# Substitutions in a nanobody against the transcriptional regulator MntR

The nanobody covers a helical surface of MntR, where leucine and tyrosine side chains lie among charged glutamates, aspartates and lysines.

Target sequence: MKILESAEDYLESILMLKEKNGYVRSIDVATELGVTRPSVSYAMKRLRENNYILFDESDRISLTEKGLEIAERIYTRHKVLTKILVNLGVDEKTARQDACKIEHDISQESFDALLKHLYKYSDEK

Starting nanobody: QLQLVESGGGLVQAGGSMRLSCAASRNVFFWPVGWHRQAPGKQRELVAKIISSVTDYADSVKGRFTISRDNTKNTVYLQMNSLKVEDTAVYYCAAESIVTDKEYWGQGTQVTVSS

Structure prediction before any mutation:
Amino acid sequence: MKILESAEDYLESILMLKEKNGYVRSIDVATELGVTRPSVSYAMKRLRENNYILFDESDRISLTEKGLEIAERIYTRHKVLTKILVNLGVDEKTARQDACKIEHDISQESFDALLKHLYKYSDEK
Amino acid sequence: QLQLVESGGGLVQAGGSMRLSCAASRNVFFWPVGWHRQAPGKQRELVAKIISSVTDYADSVKGRFTISRDNTKNTVYLQMNSLKVEDTAVYYCAAESIVTDKEYWGQGTQVTVSS
């Protein structure tokens, strides 16, 4: 259980860093998440062994289709939850932090309901 | 980079039906995807949108249009029923990157509804 939440955070960071910078290596993920090099090394080994990521000849990380599905699901939750909280009047920094706490534990049914509410709210603006 | 290609447009009589397809060059299941239209002399308007399994529609098309997707084909559809002359427009598929907010647009497909 706790391993899945940690894995999702790593996959989300890989997605975000690669999309923004064009490439990502383990040190970039360590910097982004504020974790130690041994922790990142262990996590990357586990993610590769479970077929979520691949390394190229330059040690750049790519997401497999399996890893990408998880990464995009969690990143979408993070972005939507942050936007909902900001729309309700929460400070953006607080909203991002709280979205991170919620995004791993919410059911798909509940998330879809929140997303439908966001769409309705955005349309009226 | 994402490429979107619309197809399925053409000429149809009022009261008829038509299905538009938007083929994406990659899986965009978690990206916001929408159909927009632009009639001659009018502003482009959002017609329908989908993200994950959640859909929403402009009031002018509710009950007549249905947005859907087939993730095995990376394709988003717009089923248009009970077509009216005022539905005549160029229809565009658009997707928004969830990370960068960059918008990607297709080149559009013409729908012409004749009386």

Numbering runs sequentially along each chain and follows no antibody scheme. In the starting model, the binder's CDR1 loop lies against target Glu69, Glu72, Arg73 and Thr76. CDR2 follows the target helix from Asp112 to Asp123, and CDR3 reaches from the target patch around Leu15 and Glu19 to Tyr75 and Lys79.

All structures and binding outcomes here are computational estimates, with no measurement behind them. Each round makes one substitution in the parent sequence, the best binder design so far.

## 1. Tryptophan 31 to phenylalanine

Changing tryptophan 31 to phenylalanine in CDR1 has a strongly negative predicted effect. Trp31 only grazes target Glu72, yet with Phe31 the nanobody can no longer be placed reliably. So slight a contact does not explain the loss, though the larger ring may support the loop's shape. Trp31 stays.

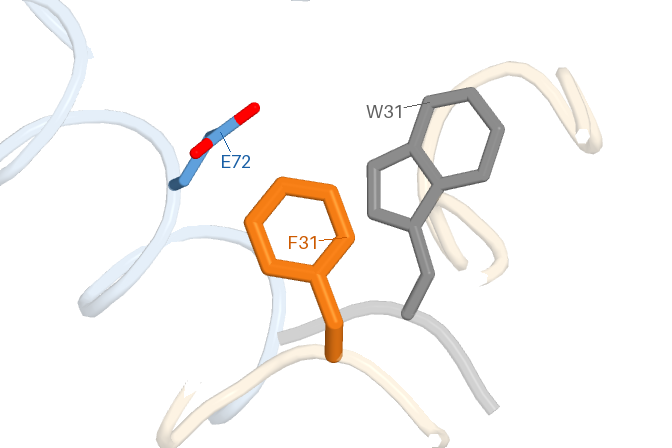
Tryptophan 31 to phenylalanine beside target Glu72, with the old side chain in gray, the new one in orange and the target in blue. In every panel, a dashed line is a polar contact in that particular model; a bond that most other predictions lack is treated as absent in the text.

## 2. Valine 99 to proline

In CDR3, valine 99 to proline is computed to be unfavorable and is dropped. Val99 rests against target Leu15, Met16, Glu19, Lys20 and Tyr75, while the variant yields no trustworthy binding arrangement. Proline is also nonpolar, but it restricts the backbone and may bend the loop away from this patch.

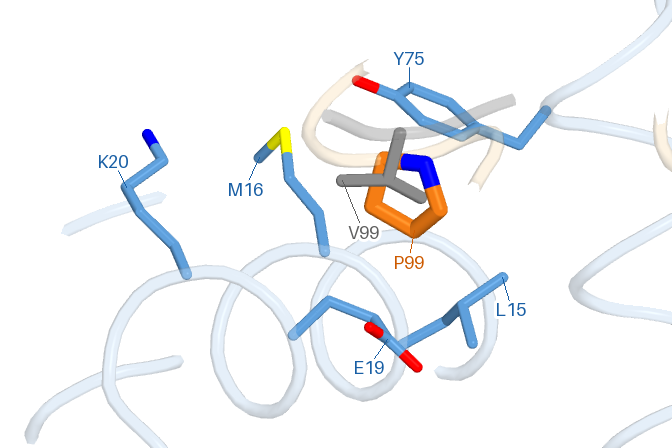
Valine 99 to proline, with target Leu15, Met16, Glu19, Lys20 and Tyr75.

## 3. Serine 53 to threonine

The predicted effect of serine 53 to threonine in CDR2 is neutral. Either hydroxyl forms a hydrogen bond with target Asp112, so the extra methyl seems to add little, although binder Thr100 gains contact with target Glu19. The parent sequence is unchanged.

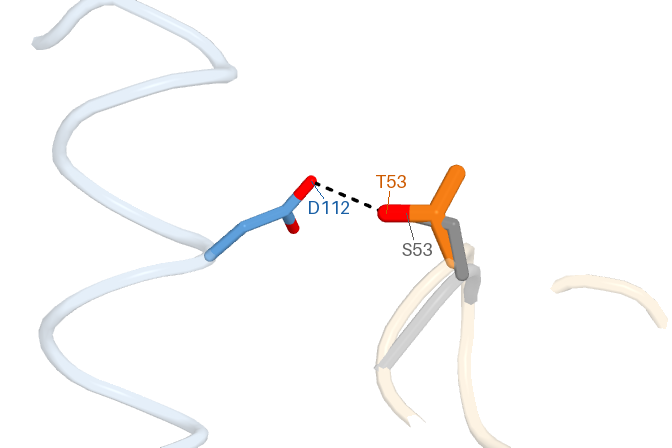
Serine 53 to threonine, with target Asp112.

## 4. Serine 97 to tyrosine

Serine 97 to tyrosine in CDR3 is computed to be favorable and enters the parent sequence. Ser97 scarcely reaches target Lys79, whereas Tyr97 lies against target Glu19. The ring probably covers surface that serine is too short to use, outweighing the contact that binder Val99 loses with target Lys20.

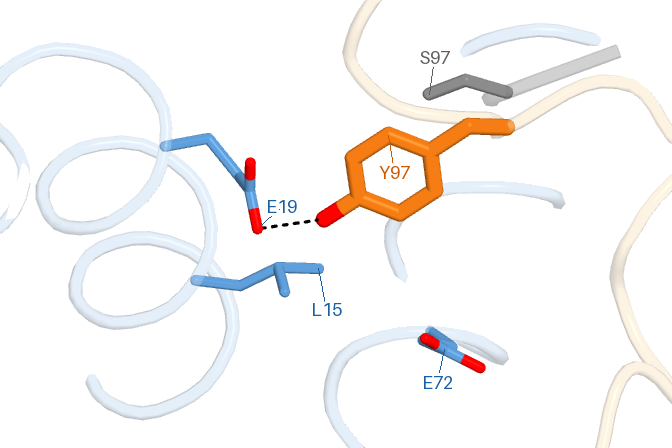
Serine 97 to tyrosine, with target Leu15, Glu19 and Glu72.

## 5. Valine 99 to alanine

For valine 99 to alanine, the predicted effect is negative. Val99 touches target Leu15, Glu19 and Tyr75, and the shorter alanine no longer reaches Leu15. Lost hydrophobic packing is the likely cost, and a new hydrogen bond from binder Ser52 to target Gln108 does not make up for it. Valine is retained.

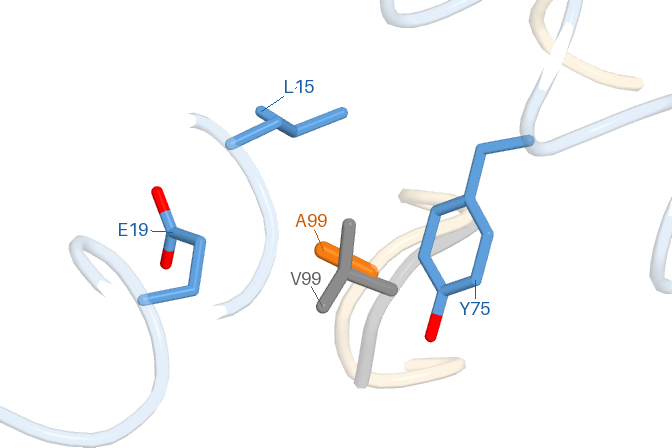
Valine 99 to alanine, with target Leu15, Glu19 and Tyr75.

## 6. Serine 53 to arginine

Serine 53 to arginine leaves the prediction essentially unchanged. The hydrogen bond to target Asp112 becomes a salt bridge, and binder Ser52 gains hydrogen bonds to target Gln108 and Asp112. The cost of desolvating and ordering a long charged side chain may cancel these gains. Ser53 remains.

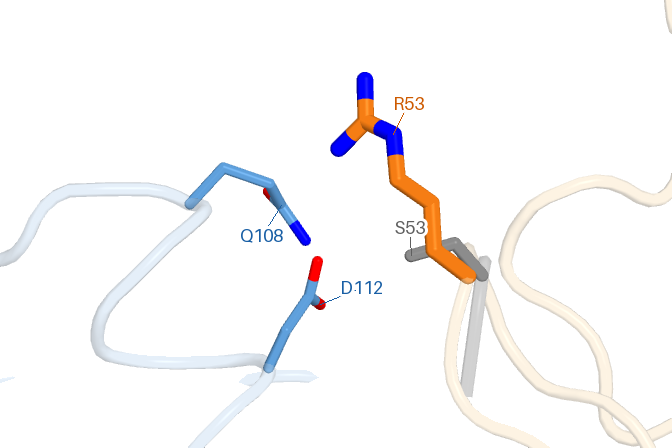
Serine 53 to arginine, with target Gln108 and Asp112.

## 7. Aspartate 56 to isoleucine

Aspartate 56 to isoleucine in CDR2 is computed to be neutral and is not kept. Both side chains lean on target Tyr119. Isoleucine removes a negative charge that lies near target Asp123 in the starting model, but binder Val54 loses its own contact with Tyr119, which may offset any relief.

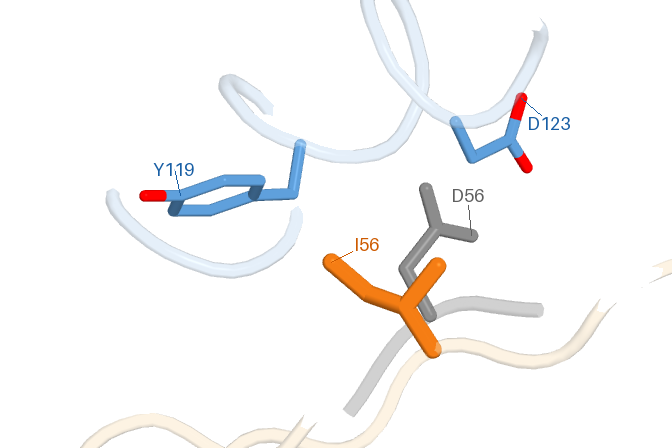
Aspartate 56 to isoleucine, with target Tyr119 and Asp123.

## 8. Isoleucine 98 to aspartate

The predicted effect of isoleucine 98 to aspartate in CDR3 is strongly negative. Ile98 fits against target Glu72 and Tyr75, and its backbone forms a hydrogen bond with target Lys79. No dependable complex emerges with aspartate, which plausibly both removes nonpolar packing and repels Glu72. The parent sequence keeps Ile98.

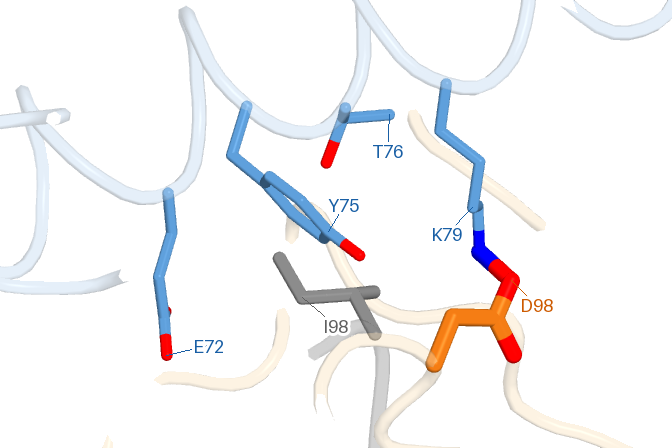
Isoleucine 98 to aspartate, with target Glu72, Tyr75, Thr76 and Lys79.

## 9. Valine 99 to glutamate

Valine 99 to glutamate is computed to be highly unfavorable and is discarded. Valine sits on target Leu15, Glu19 and Tyr75, but the variant's placement is uncertain. A carboxylate would probably be partly buried here, close to the like charge of Glu19.

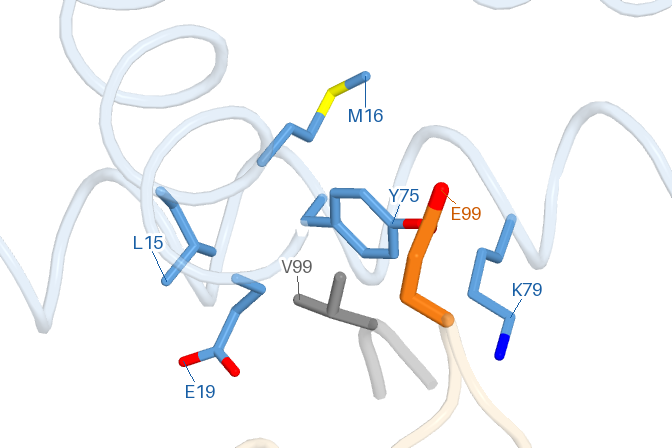
Valine 99 to glutamate, overlaid on the earlier design's pose, with target Leu15, Met16, Glu19, Tyr75 and Lys79.

## 10. Tryptophan 31 to histidine

Changing tryptophan 31 to histidine has a large negative predicted effect. In the current parent sequence, Trp31 donates a hydrogen bond to target Glu72, while the His31 variant has no well-defined position on the target. Since neither phenylalanine nor histidine can stand in, the site may need the indole's bulk together with its NH. Tryptophan is kept.

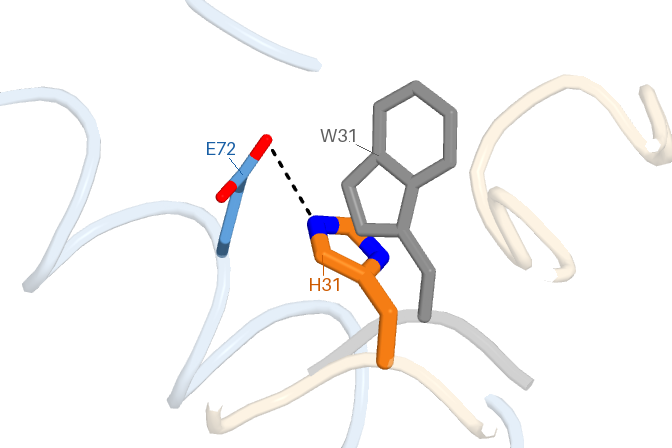
Tryptophan 31 to histidine, with target Glu72.

## 11. Aspartate 56 to valine

With aspartate 56 to valine, the computed effect is neutral. Valine preserves the contact with target Tyr119, but binder Lys49 and Val54 lose theirs, while binder Phe30 picks up target Glu69. Neither nonpolar replacement helps, suggesting that the charge at position 56 is no major liability. Asp56 stays.

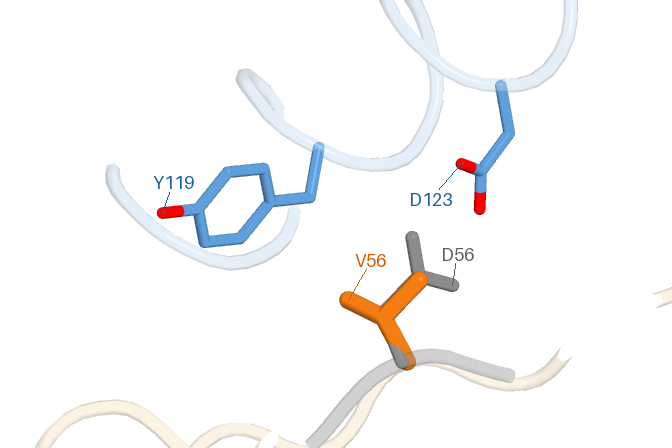
Aspartate 56 to valine, with target Tyr119 and Asp123.

## 12. Serine 52 to threonine

The predicted effect of serine 52 to threonine in CDR2 is positive, and the substitution is carried forward. Ser52 only brushes target Gln108 and Asp112, whereas Thr52 forms a hydrogen bond with Asp112. Threonine's branched side chain may hold the hydroxyl facing the carboxylate.

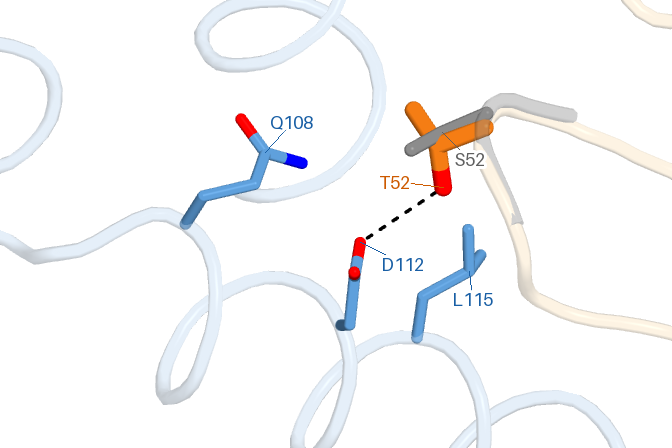
Serine 52 to threonine, with target Gln108, Asp112 and Leu115.

## 13. Proline 32 to glutamate

In CDR1, proline 32 to glutamate is computed to be unfavorable. Pro32 has no consistent target contact, and Glu32 adds a hydrogen bond to target Tyr119. However, binder Phe30 and Trp31 lose their hydrogen bonds to target Thr76 and Glu72, respectively. Binder Ile98 also trades packing on Glu72 for target Lys79, while binder Tyr97 gains packing and a hydrogen bond with Glu72. Proline may therefore hold CDR1 in a shape that serves its neighbors, and it is retained.

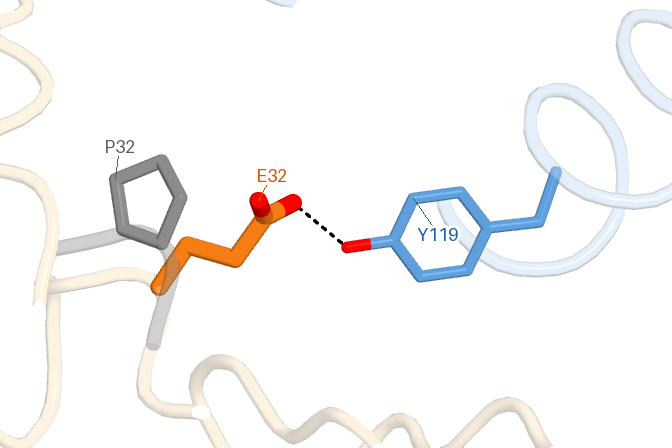
Proline 32 to glutamate, with target Tyr119.

## 14. Aspartate 101 to tyrosine

Aspartate 101 to tyrosine in CDR3 has a negative predicted effect and is set aside. Asp101 forms a salt bridge with target Lys79, while tyrosine merely lies against that lysine. Charge pairing appears to be worth more here than a larger surface.

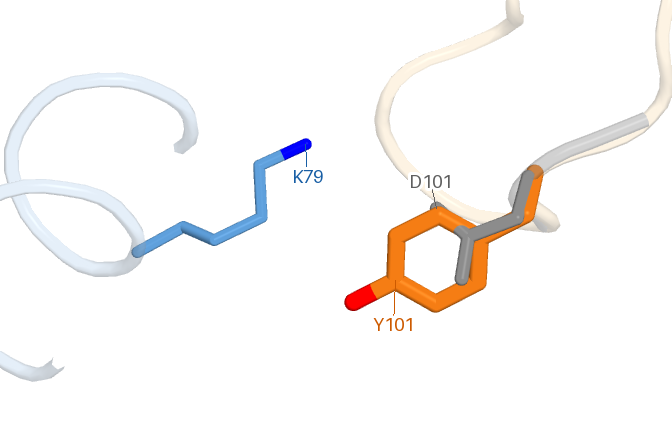
Aspartate 101 to tyrosine, with target Lys79.

## 15. Isoleucine 51 to leucine

Isoleucine 51 to leucine in CDR2 is computed to be favorable and joins the parent sequence. Ile51 contacts target Leu115, and Leu51 keeps that contact while also reaching target Thr76. The two side chains are the same size, so moving the branch outward probably fits the space between the target helices better.

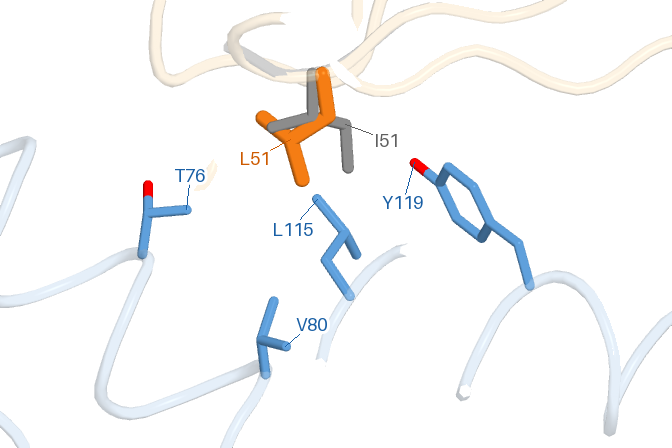
Isoleucine 51 to leucine, with target Thr76, Val80, Leu115 and Tyr119.

## 16. Valine 99 to alanine

On the updated parent sequence, valine 99 to alanine again has a negative predicted effect. Alanine keeps only target Glu19, losing both Leu15 and Tyr75. The CDR2 substitutions apparently do not lessen the need for nonpolar bulk here, and Val99 stays.

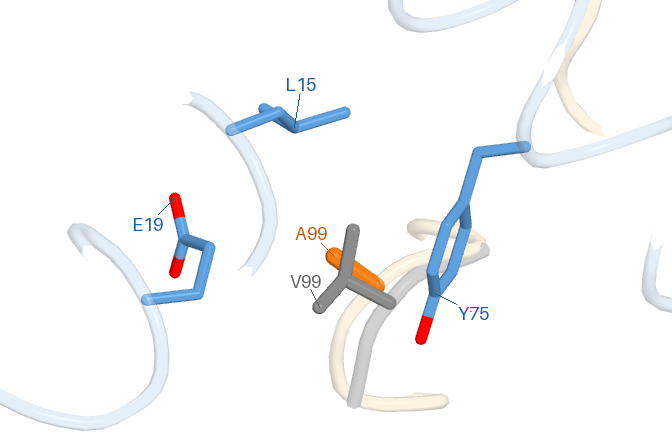
Valine 99 to alanine, with target Leu15, Glu19 and Tyr75.

## 17. Phenylalanine 30 to tyrosine

Phenylalanine 30 to tyrosine in CDR1 is computed to be neutral and is not adopted. Both residues rest on target Glu72 and Arg73 and make a backbone hydrogen bond to target Thr76. Tyrosine adds packing and a hydrogen bond with target Glu69, but that bond may simply replace one with water.

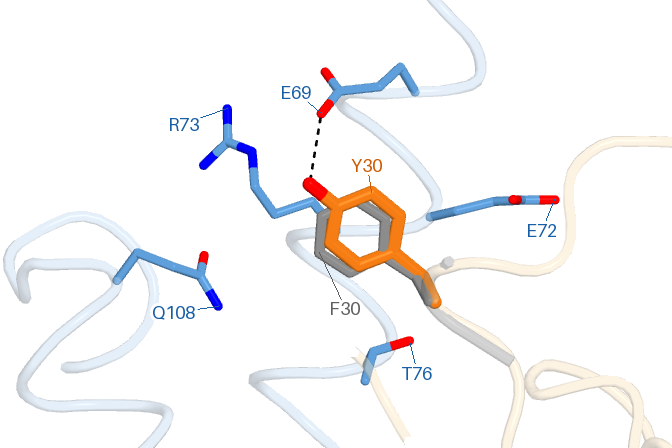
Phenylalanine 30 to tyrosine, with target Glu69, Glu72, Arg73, Thr76 and Gln108.

## 18. Lysine 102 to arginine

For lysine 102 to arginine in CDR3, the predicted effect is negligible. Neither side chain makes lasting contact with the target, and the charge is conserved, which probably explains the result. Lys102 remains.

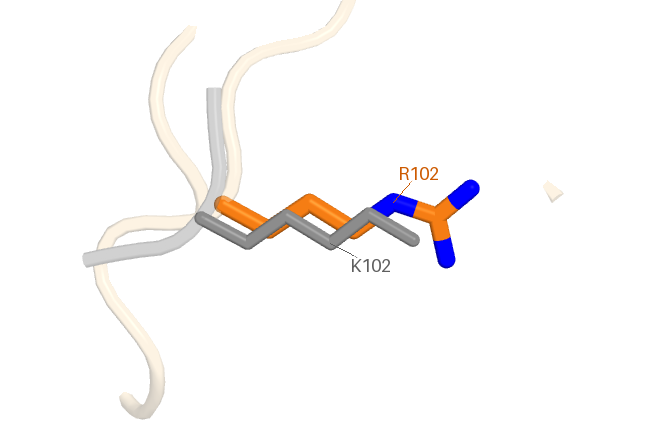
Lysine 102 to arginine, with no target residue near enough to draw.

## The resulting design

The best design combines serine 97 to tyrosine, serine 52 to threonine and isoleucine 51 to leucine. Its predicted binding is far more favorable than that of the starting nanobody, and its interface is modelled with confidence.

Final sequence: QLQLVESGGGLVQAGGSMRLSCAASRNVFFWPVGWHRQAPGKQRELVAKILTSVTDYADSVKGRFTISRDNTKNTVYLQMNSLKVEDTAVYYCAAEYIVTDKEYWGQGTQVTVSS

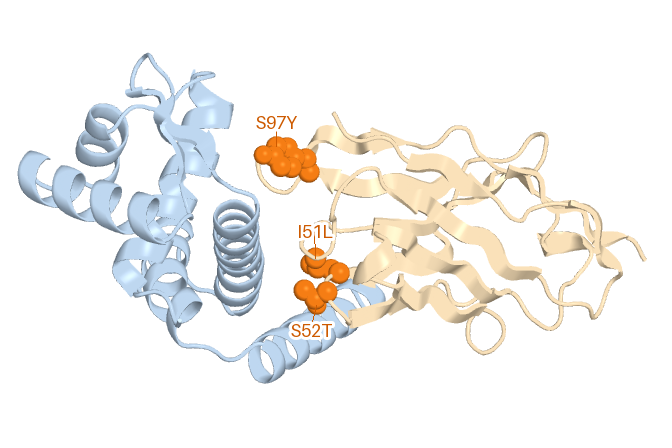
The final complex, with MntR in pale blue, the nanobody in pale orange and the side chains that differ from the start as orange spheres.

## What MntR wants from a binder

In CDR3, the predictions favor branched nonpolar side chains at positions 98 and 99, with isoleucine against target Glu72 and Tyr75 and valine against target Leu15, Glu19 and Tyr75. Flanking them, they favor Asp101 paired with target Lys79, and Tyr97, which in the final model both lies against target Glu19 and hydrogen bonds to it.

In CDR1, they favor keeping Trp31 at target Glu72 and Pro32 beside it, with either phenylalanine or tyrosine at position 30. In CDR2, they favor small refinements of fit: Leu51 between target Thr76 and Leu115, and Thr52 bonded to target Asp112. Binder Arg26 pairs with target Glu72 and binder Val54 lies along the helix bearing target Leu115, but neither is varied here.

The substitutions tried at binder positions 30, 53, 56 and 102 make little predicted difference, even where they add a hydrogen bond or salt bridge. The computed results argue most strongly against acidic residues at 98 or 99 and smaller rings at 31. They also disfavor alanine or proline at 99, glutamate at 32, and trading the charge at 101 for a tyrosine ring.